Q: What is the target, and where is the site?

A: It is a bacterial SnoaL-like domain-containing protein, and the site spans helices, strands and loops. Every structure and outcome here is computed, with no binding measurements involved.

Q: The target sequence is: MSDPVDRYLAAWNETDPARRRDLVAETFAPDCRYVDPLIDATGRDALDAAIAGAQRQIGALFPGSPLRPLGTPETHHDVVRFRWAITPDGTEPAVIGSDVLTLDDRGLITSVIGFFDRFPAAAG

The starting binder, a nanobody, is: EVQLVESGGGLVQPGGSLRLSCAASGFISFGNNVIGWVRRAPGKGEELVARITIILGLTSYADSVKGRFTISADISKNTAYLQMNSLRVEDTAVYYCARLRFTGGDDSTDADYWGQGTLVTVSS

In silico complex, binder last:
Amino acid sequence: MSDPVDRYLAAWNETDPARRRDLVAETFAPDCRYVDPLIDATGRDALDAAIAGAQRQIGALFPGSPLRPLGTPETHHDVVRFRWAITPDGTEPAVIGSDVLTLDDRGLITSVIGFFDRFPAAAG
Amino acid sequence: EVQLVESGGGLVQPGGSLRLSCAASGFISFGNNVIGWVRRAPGKGEELVARITIILGLTSYADSVKGRFTISADISKNTAYLQMNSLRVEDTAVYYCARLRFTGGDDSTDADYWGQGTLVTVSS
């Protein structure tokens, strides 16, 4: 079974709708709640739609730039904290996020709380 | 409760400029929102004129106004703006500020909160 952070990032980076829906089902519990500064989604269908919306908007800012892990995840009991980055030029992260996942006994994600640690200044 | 209040409408000659304001109140975090300007002209349906995902600074515009209108937001003032330059008679409409769905497309007027509207009249 692949690492939950790897599955999480794979789902967020998958642009094919059918494949992303499958990854969401393999990664998140059916009633998972996902919250970050832009998204508050409950359930796999709502989460899949929110990922697609975020991909469209973030992809407009950073075309062809996937989310990649940053540093080493920390795990305690059923909670995982990790960071990720978008690095369009390969050297300096433009966006850095921190996510906290809670897992069920089967290793599916039941909750996500996310924050941006770095993002570009808003264009005027 | 969440409220959006528009101001800045009025009568202007073709080629002129106006700046509309949308003051938001009752938001827990204004920056976590998508704000749009929607207009209704007599005998026509709704048109999403401009959209901003505030925290990302990501904007989009209807083709009819691209290059002439600029949407922006000031998180510290809980206010979004629409700068309208090179106004034309066909820009005459009631302009509404709205909180749009994050998942909505660049032409969607699906919103959960609307202002009361401000009239813009472009006439010789």
């Amino acid at each position: 079974m692949s690492d939950p952070v790897d599955r999480y990032l794979a789902a967020w980076n998958e642009t094919d709708p059918a494949r992303r829906r499958d990854l969401v089902a393999e990664t998140f519990a059916p009633d998972c709640r996902y919250v970050d500064p832009l998204i508050d989604a409950t359930g796999r269908d709502a989460l899949d739609a929110a990922i697609a919306g975020a991909q469209r908007q973030i992809g407009a800012l950073f075309p062809g730039s996937p989310l990649r892990p940053l540093g080493t995840p920390e795990t305690h009991h059923d909670v995982v904290r990790f960071r990720w980055a978008i690095t369009p030029d390969g050297t300096e992260p433009a966006v850095i996020g921190s996510d906290v996942l809670t897992l069920d006994d089967r290793g599916l994600i039941t909750s996500v709380i996310g924050f941006f640690d770095r993002f570009p200044a808003a264009a005027g | 409760e969440v409220q959006l209040v528009e101001s800045g409408g009025g009568l202007v000659q073709p080629g002129g400029s106006l700046r509309l304001s949308c003051a938001a109140s009752g938001f827990i975090s204004f920056g976590n929102n998508v704000i749009g300007w929607v207009r209704r002209a007599p005998g026509k349906g709704e048109e999403l004129v401009a959209r901003i995902t505030i925290i990302l600074g990501l904007t989009s515009y209807a083709d009819s106004v691209k290059g002439r209108f600029t949407i922006s937001a000031d998180i510290s003032k809980n206010t979004a703006y629409l700068q309208m330059n090179s106004l034309r008679v066909e820009d005459t409409a009631v302009y509404y500020c709205a909180r749009l769905r994050f998942t909505g497309g660049d032409d969607s007027t699906d919103a959960d909160y609307w202002g009361q509207g401000t009239l813009v009249t472009v006439s010789s």

Numbering is sequential along each chain, not by antibody convention. The binder's Arg51, in CDR2, lies near the target's like-charged Arg56. Is binding stronger or weaker with R51Y?

A: Predicted weaker. The mutant has no reliable pose, so contacts cannot explain why.

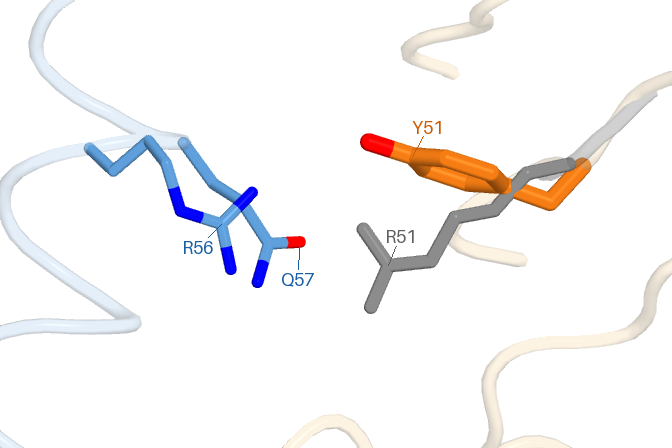
R51Y overlaid on the earlier pose near target Arg56 and Gln57, with the old side chain gray, the new orange and target residues blue. Dashes in these pictures mark polar contacts in a single prediction; the description keeps to bonds found in a majority of the models.

Q: Gly105 in CDR3 grazes target Arg56. Is G105P a help or a hindrance?

A: A predicted help, and it is kept. Proline also just grazes Arg56, but may stiffen the loop. The pose shifts: binder Arg51 replaces Thr53 in hydrogen bonding to target Gln57, and binder Ile55 reaches target Phe116.

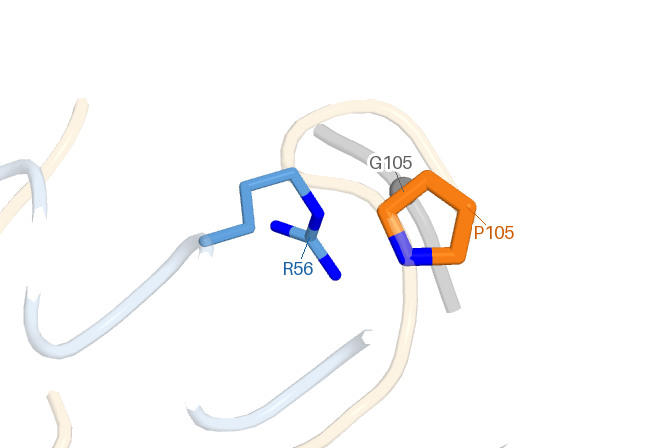
G105P beside target Arg56.

Q: CDR2's Ile55 contacts target Leu38, Phe116 and Phe119; CDR3's Phe102 contacts target Leu38, Ile39, Ala54 and Gln57. What follows from I55V+F102L?

A: A large predicted decline, with no dependable pose. Both side chains shrink, probably loosening hydrophobic packing, but their effects cannot be separated.

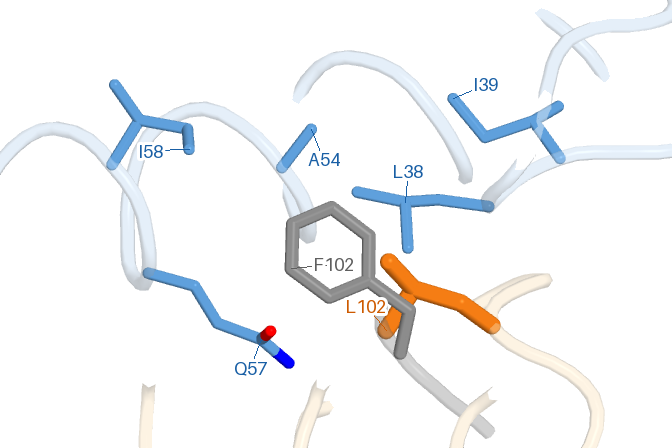
F102L among target Leu38, Ile39, Ala54, Gln57 and Ile58.

Q: In CDR2, Leu56 touches target Leu38 and Pro120, while Gly57 brushes target Ala121. Stronger or weaker with L56F+G57N?

A: Stronger in the model, so both join the best design so far. Phe56 keeps leucine's contacts and adds target Ile58, Leu61, Val95, Phe116 and Phe119. Asn57 makes no lasting contact, so the ring filling this hydrophobic patch is the likelier cause, though unproven.

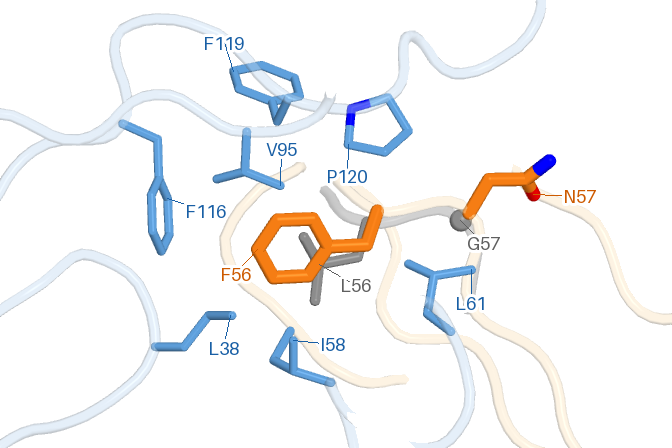
L56F+G57N with target residues including Leu38, Val95 and Phe116.

Q: Binder Arg51 now hydrogen bonds to target Gln57. Does R51L help or hinder?

A: It is predicted to hinder greatly, leaving no clear pose. Leucine's inability to form that bond may be why.

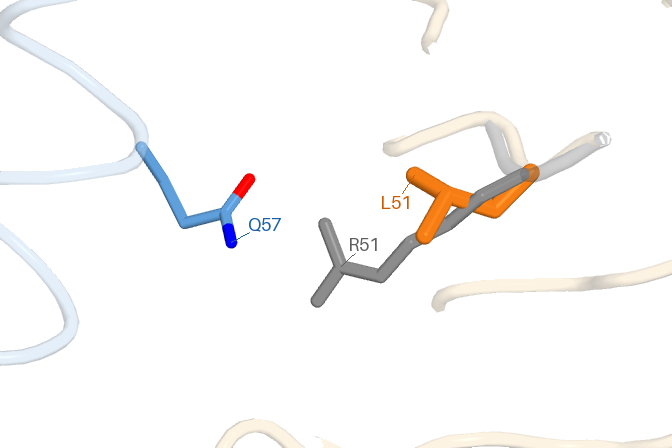
R51L overlaid on the earlier pose beside target Gln57.

Q: CDR1's Asn32 rests on target Pro37, and CDR2's Leu58 on target Gln57 and Leu61. What does N32S+L58V bring?

A: A steep computed decline. Ser32 keeps its contact, but Val58 loses target Gln57. Valine may be too short, although either substitution could be responsible.

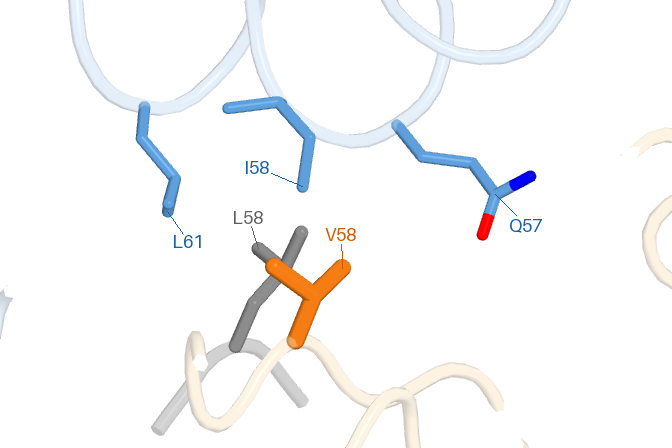
L58V near target Gln57, Ile58 and Leu61.

Q: Binder Phe102 now lies against target Leu38, Ile39, Ala54, Gln57 and Ile58. Is F102S stronger or weaker?

A: Far weaker by prediction, without a trustworthy pose. Small, polar serine presumably leaves this mostly nonpolar surface uncovered.

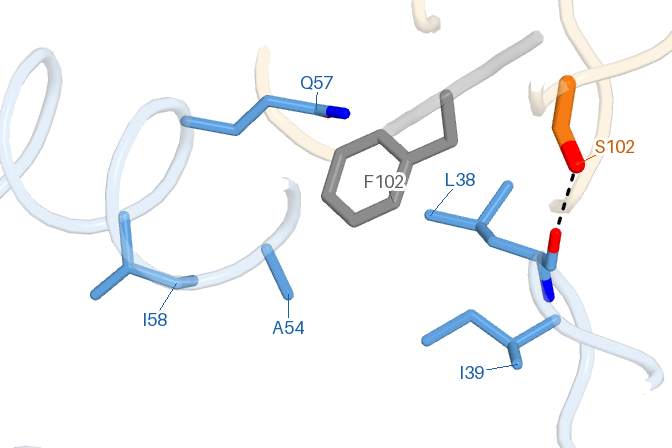
F102S among target Leu38, Ile39, Ala54, Gln57 and Ile58.

Q: Binder Pro105 skims target Arg56. What is your verdict on P105Y?

A: Neither help nor hindrance is predicted, so proline stays. Tyrosine lies against that arginine, apparently for no net benefit.

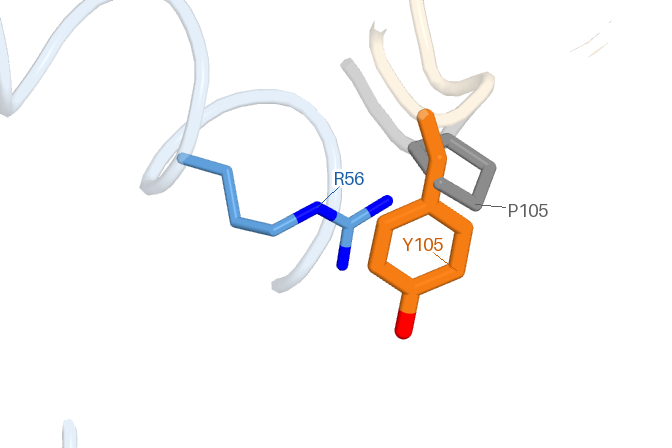
P105Y beside target Arg56.

Q: Binder Arg51 and CDR3's Asp106 both hydrogen bond to target Gln57. What is the consequence of R51N+D106N?

A: A large modelled decline, with no reliable pose. Losing both charges and arginine's reach may disrupt that polar network; each substitution's share is unknown.

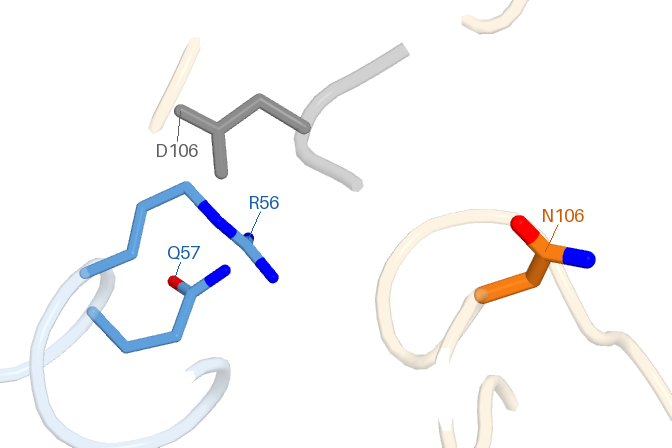
D106N overlaid on the earlier pose near target Arg56 and Gln57.

Q: F102W enlarges the binder ring that meets target Leu38, Ile39, Ala54, Gln57 and Ile58. Stronger or weaker?

A: Much weaker, as computed. Tryptophan loses target Ile58, and binder Arg51 loses its hydrogen bond. The bulk probably displaces neighbouring contacts.

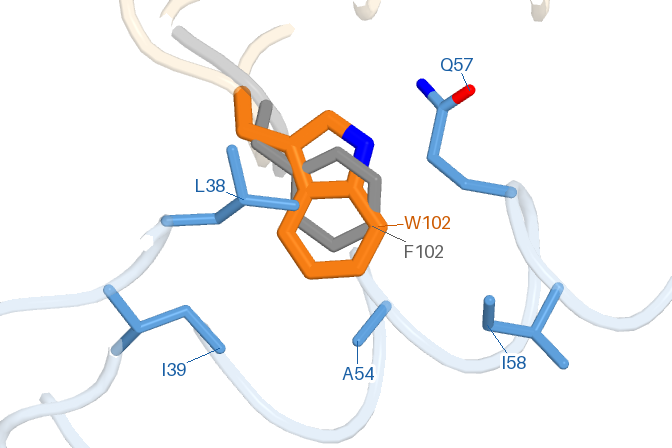
F102W among target Leu38, Ile39, Ala54, Gln57 and Ile58.

Q: Binder Phe56 fills the hydrophobic patch, while Pro105 hardly reaches target Arg56. Does F56L+P105E help or hinder?

A: A major predicted hindrance. Leucine retains only target Leu38 and Leu61, and glutamate scarcely meets the arginine despite their opposite charges. Lost aromatic packing seems the likelier cause, but it is not isolated.

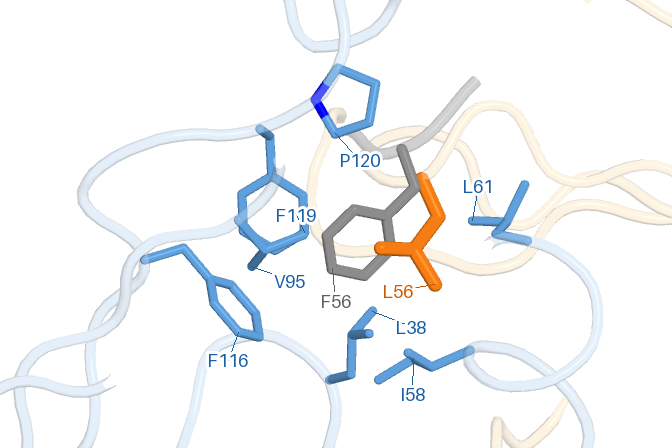
F56L with target residues including Leu38, Leu61 and Phe119.

Q: Binder Ile55 sits against target Leu38, Phe116 and Phe119. How would you sum up I55W?

A: A sharp predicted decline. Tryptophan keeps both phenylalanines but loses Leu38, suggesting a poor fit for its broad ring.

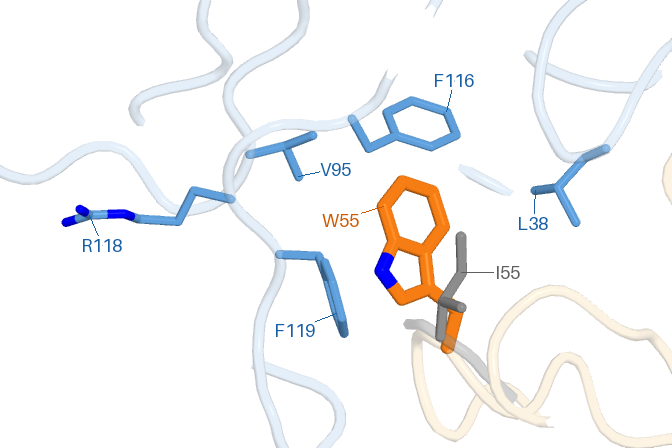
I55W with target residues including Leu38, Phe116 and Phe119.

Q: Gly31 in CDR1 has no consistent target contact. Is G31L stronger or weaker?

A: Predicted stronger, and it joins the best design so far. Leucine reaches target Phe119, plausibly extending the hydrophobic interface.

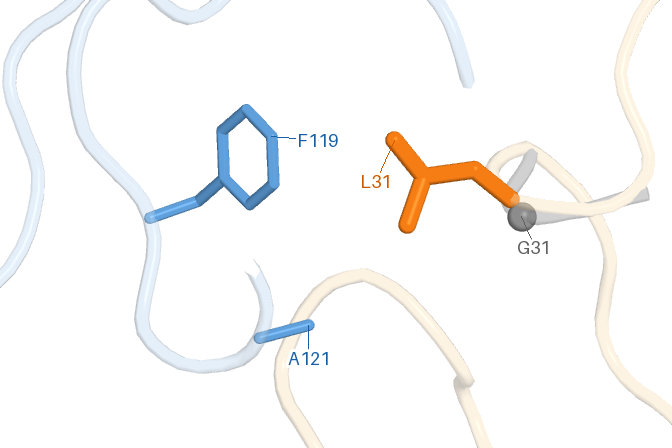
G31L near target Phe119 and Ala121.

Q: F102Y adds a hydroxyl to the binder ring contacting target Leu38, Ile39, Ala54, Gln57 and Ile58. Help or hindrance?

A: A hindrance in the model. Contact with Ile58 disappears, as do hydrogen bonds from binder Arg51 and Gly104 to target Gln57. The hydroxyl may not fit this snug site.

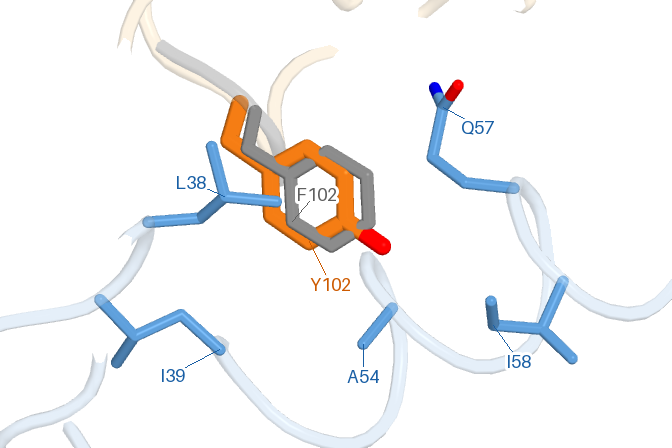
F102Y among target Leu38, Ile39, Ala54, Gln57 and Ile58.

Q: CDR3's Thr103 touches target Ile39, Ala50 and Gly53, with a backbone hydrogen bond to target Arg56. What is the effect of T103Y?

A: A large predicted decline. Tyrosine loses Gly53 and that bond, while binder Gly104 and Asp106 lose their bonds to target Gln57. The ring may push the loop out of place.

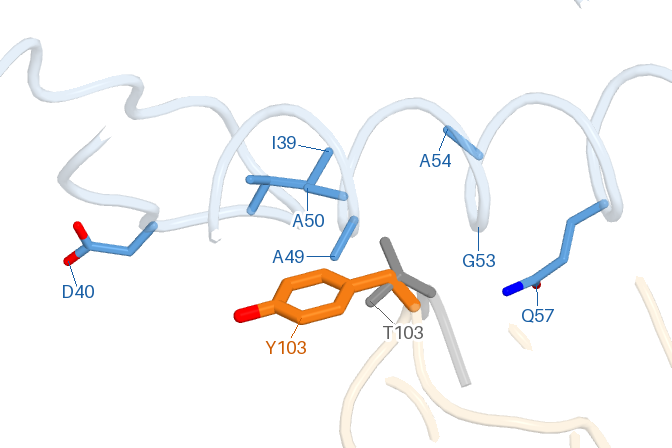
T103Y with target residues including Ile39, Ala50, Gly53 and Gln57.

Q: Which design ranks best overall?

A: G31L+L56F+G57N+G105P, predicted to bind far better than the start, with moderate confidence in its interface. Its sequence is: EVQLVESGGGLVQPGGSLRLSCAASGFISFLNNVIGWVRRAPGKGEELVARITIIFNLTSYADSVKGRFTISADISKNTAYLQMNSLRVEDTAVYYCARLRFTGPDDSTDADYWGQGTLVTVSS

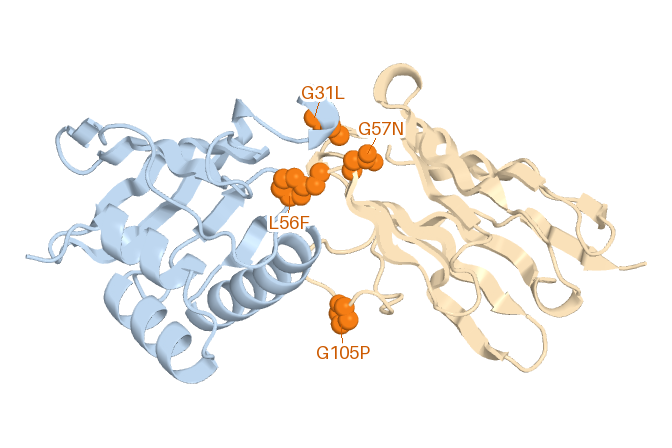
The final complex, with the target pale blue, the binder pale orange and side chains differing from the start as orange spheres.

Q: What does this target want from a binder?

A: The predictions favor closely fitted hydrophobic side chains around target Leu38, Ile58, Leu61, Phe116 and Phe119. On the binder, that means Phe56 and Phe102, supported by aliphatic Leu31, Ile55 and probably Leu58. They also favor polar partners for target Gln57: binder Arg51, Asp106 and the Gly104 backbone, with compact Thr103 nearby. At binder position 105, proline and tyrosine fare about equally.

They argue against bulky rings at binder positions 55 and 103, against tyrosine or leucine at 51, and against making Phe102 smaller, larger or more polar.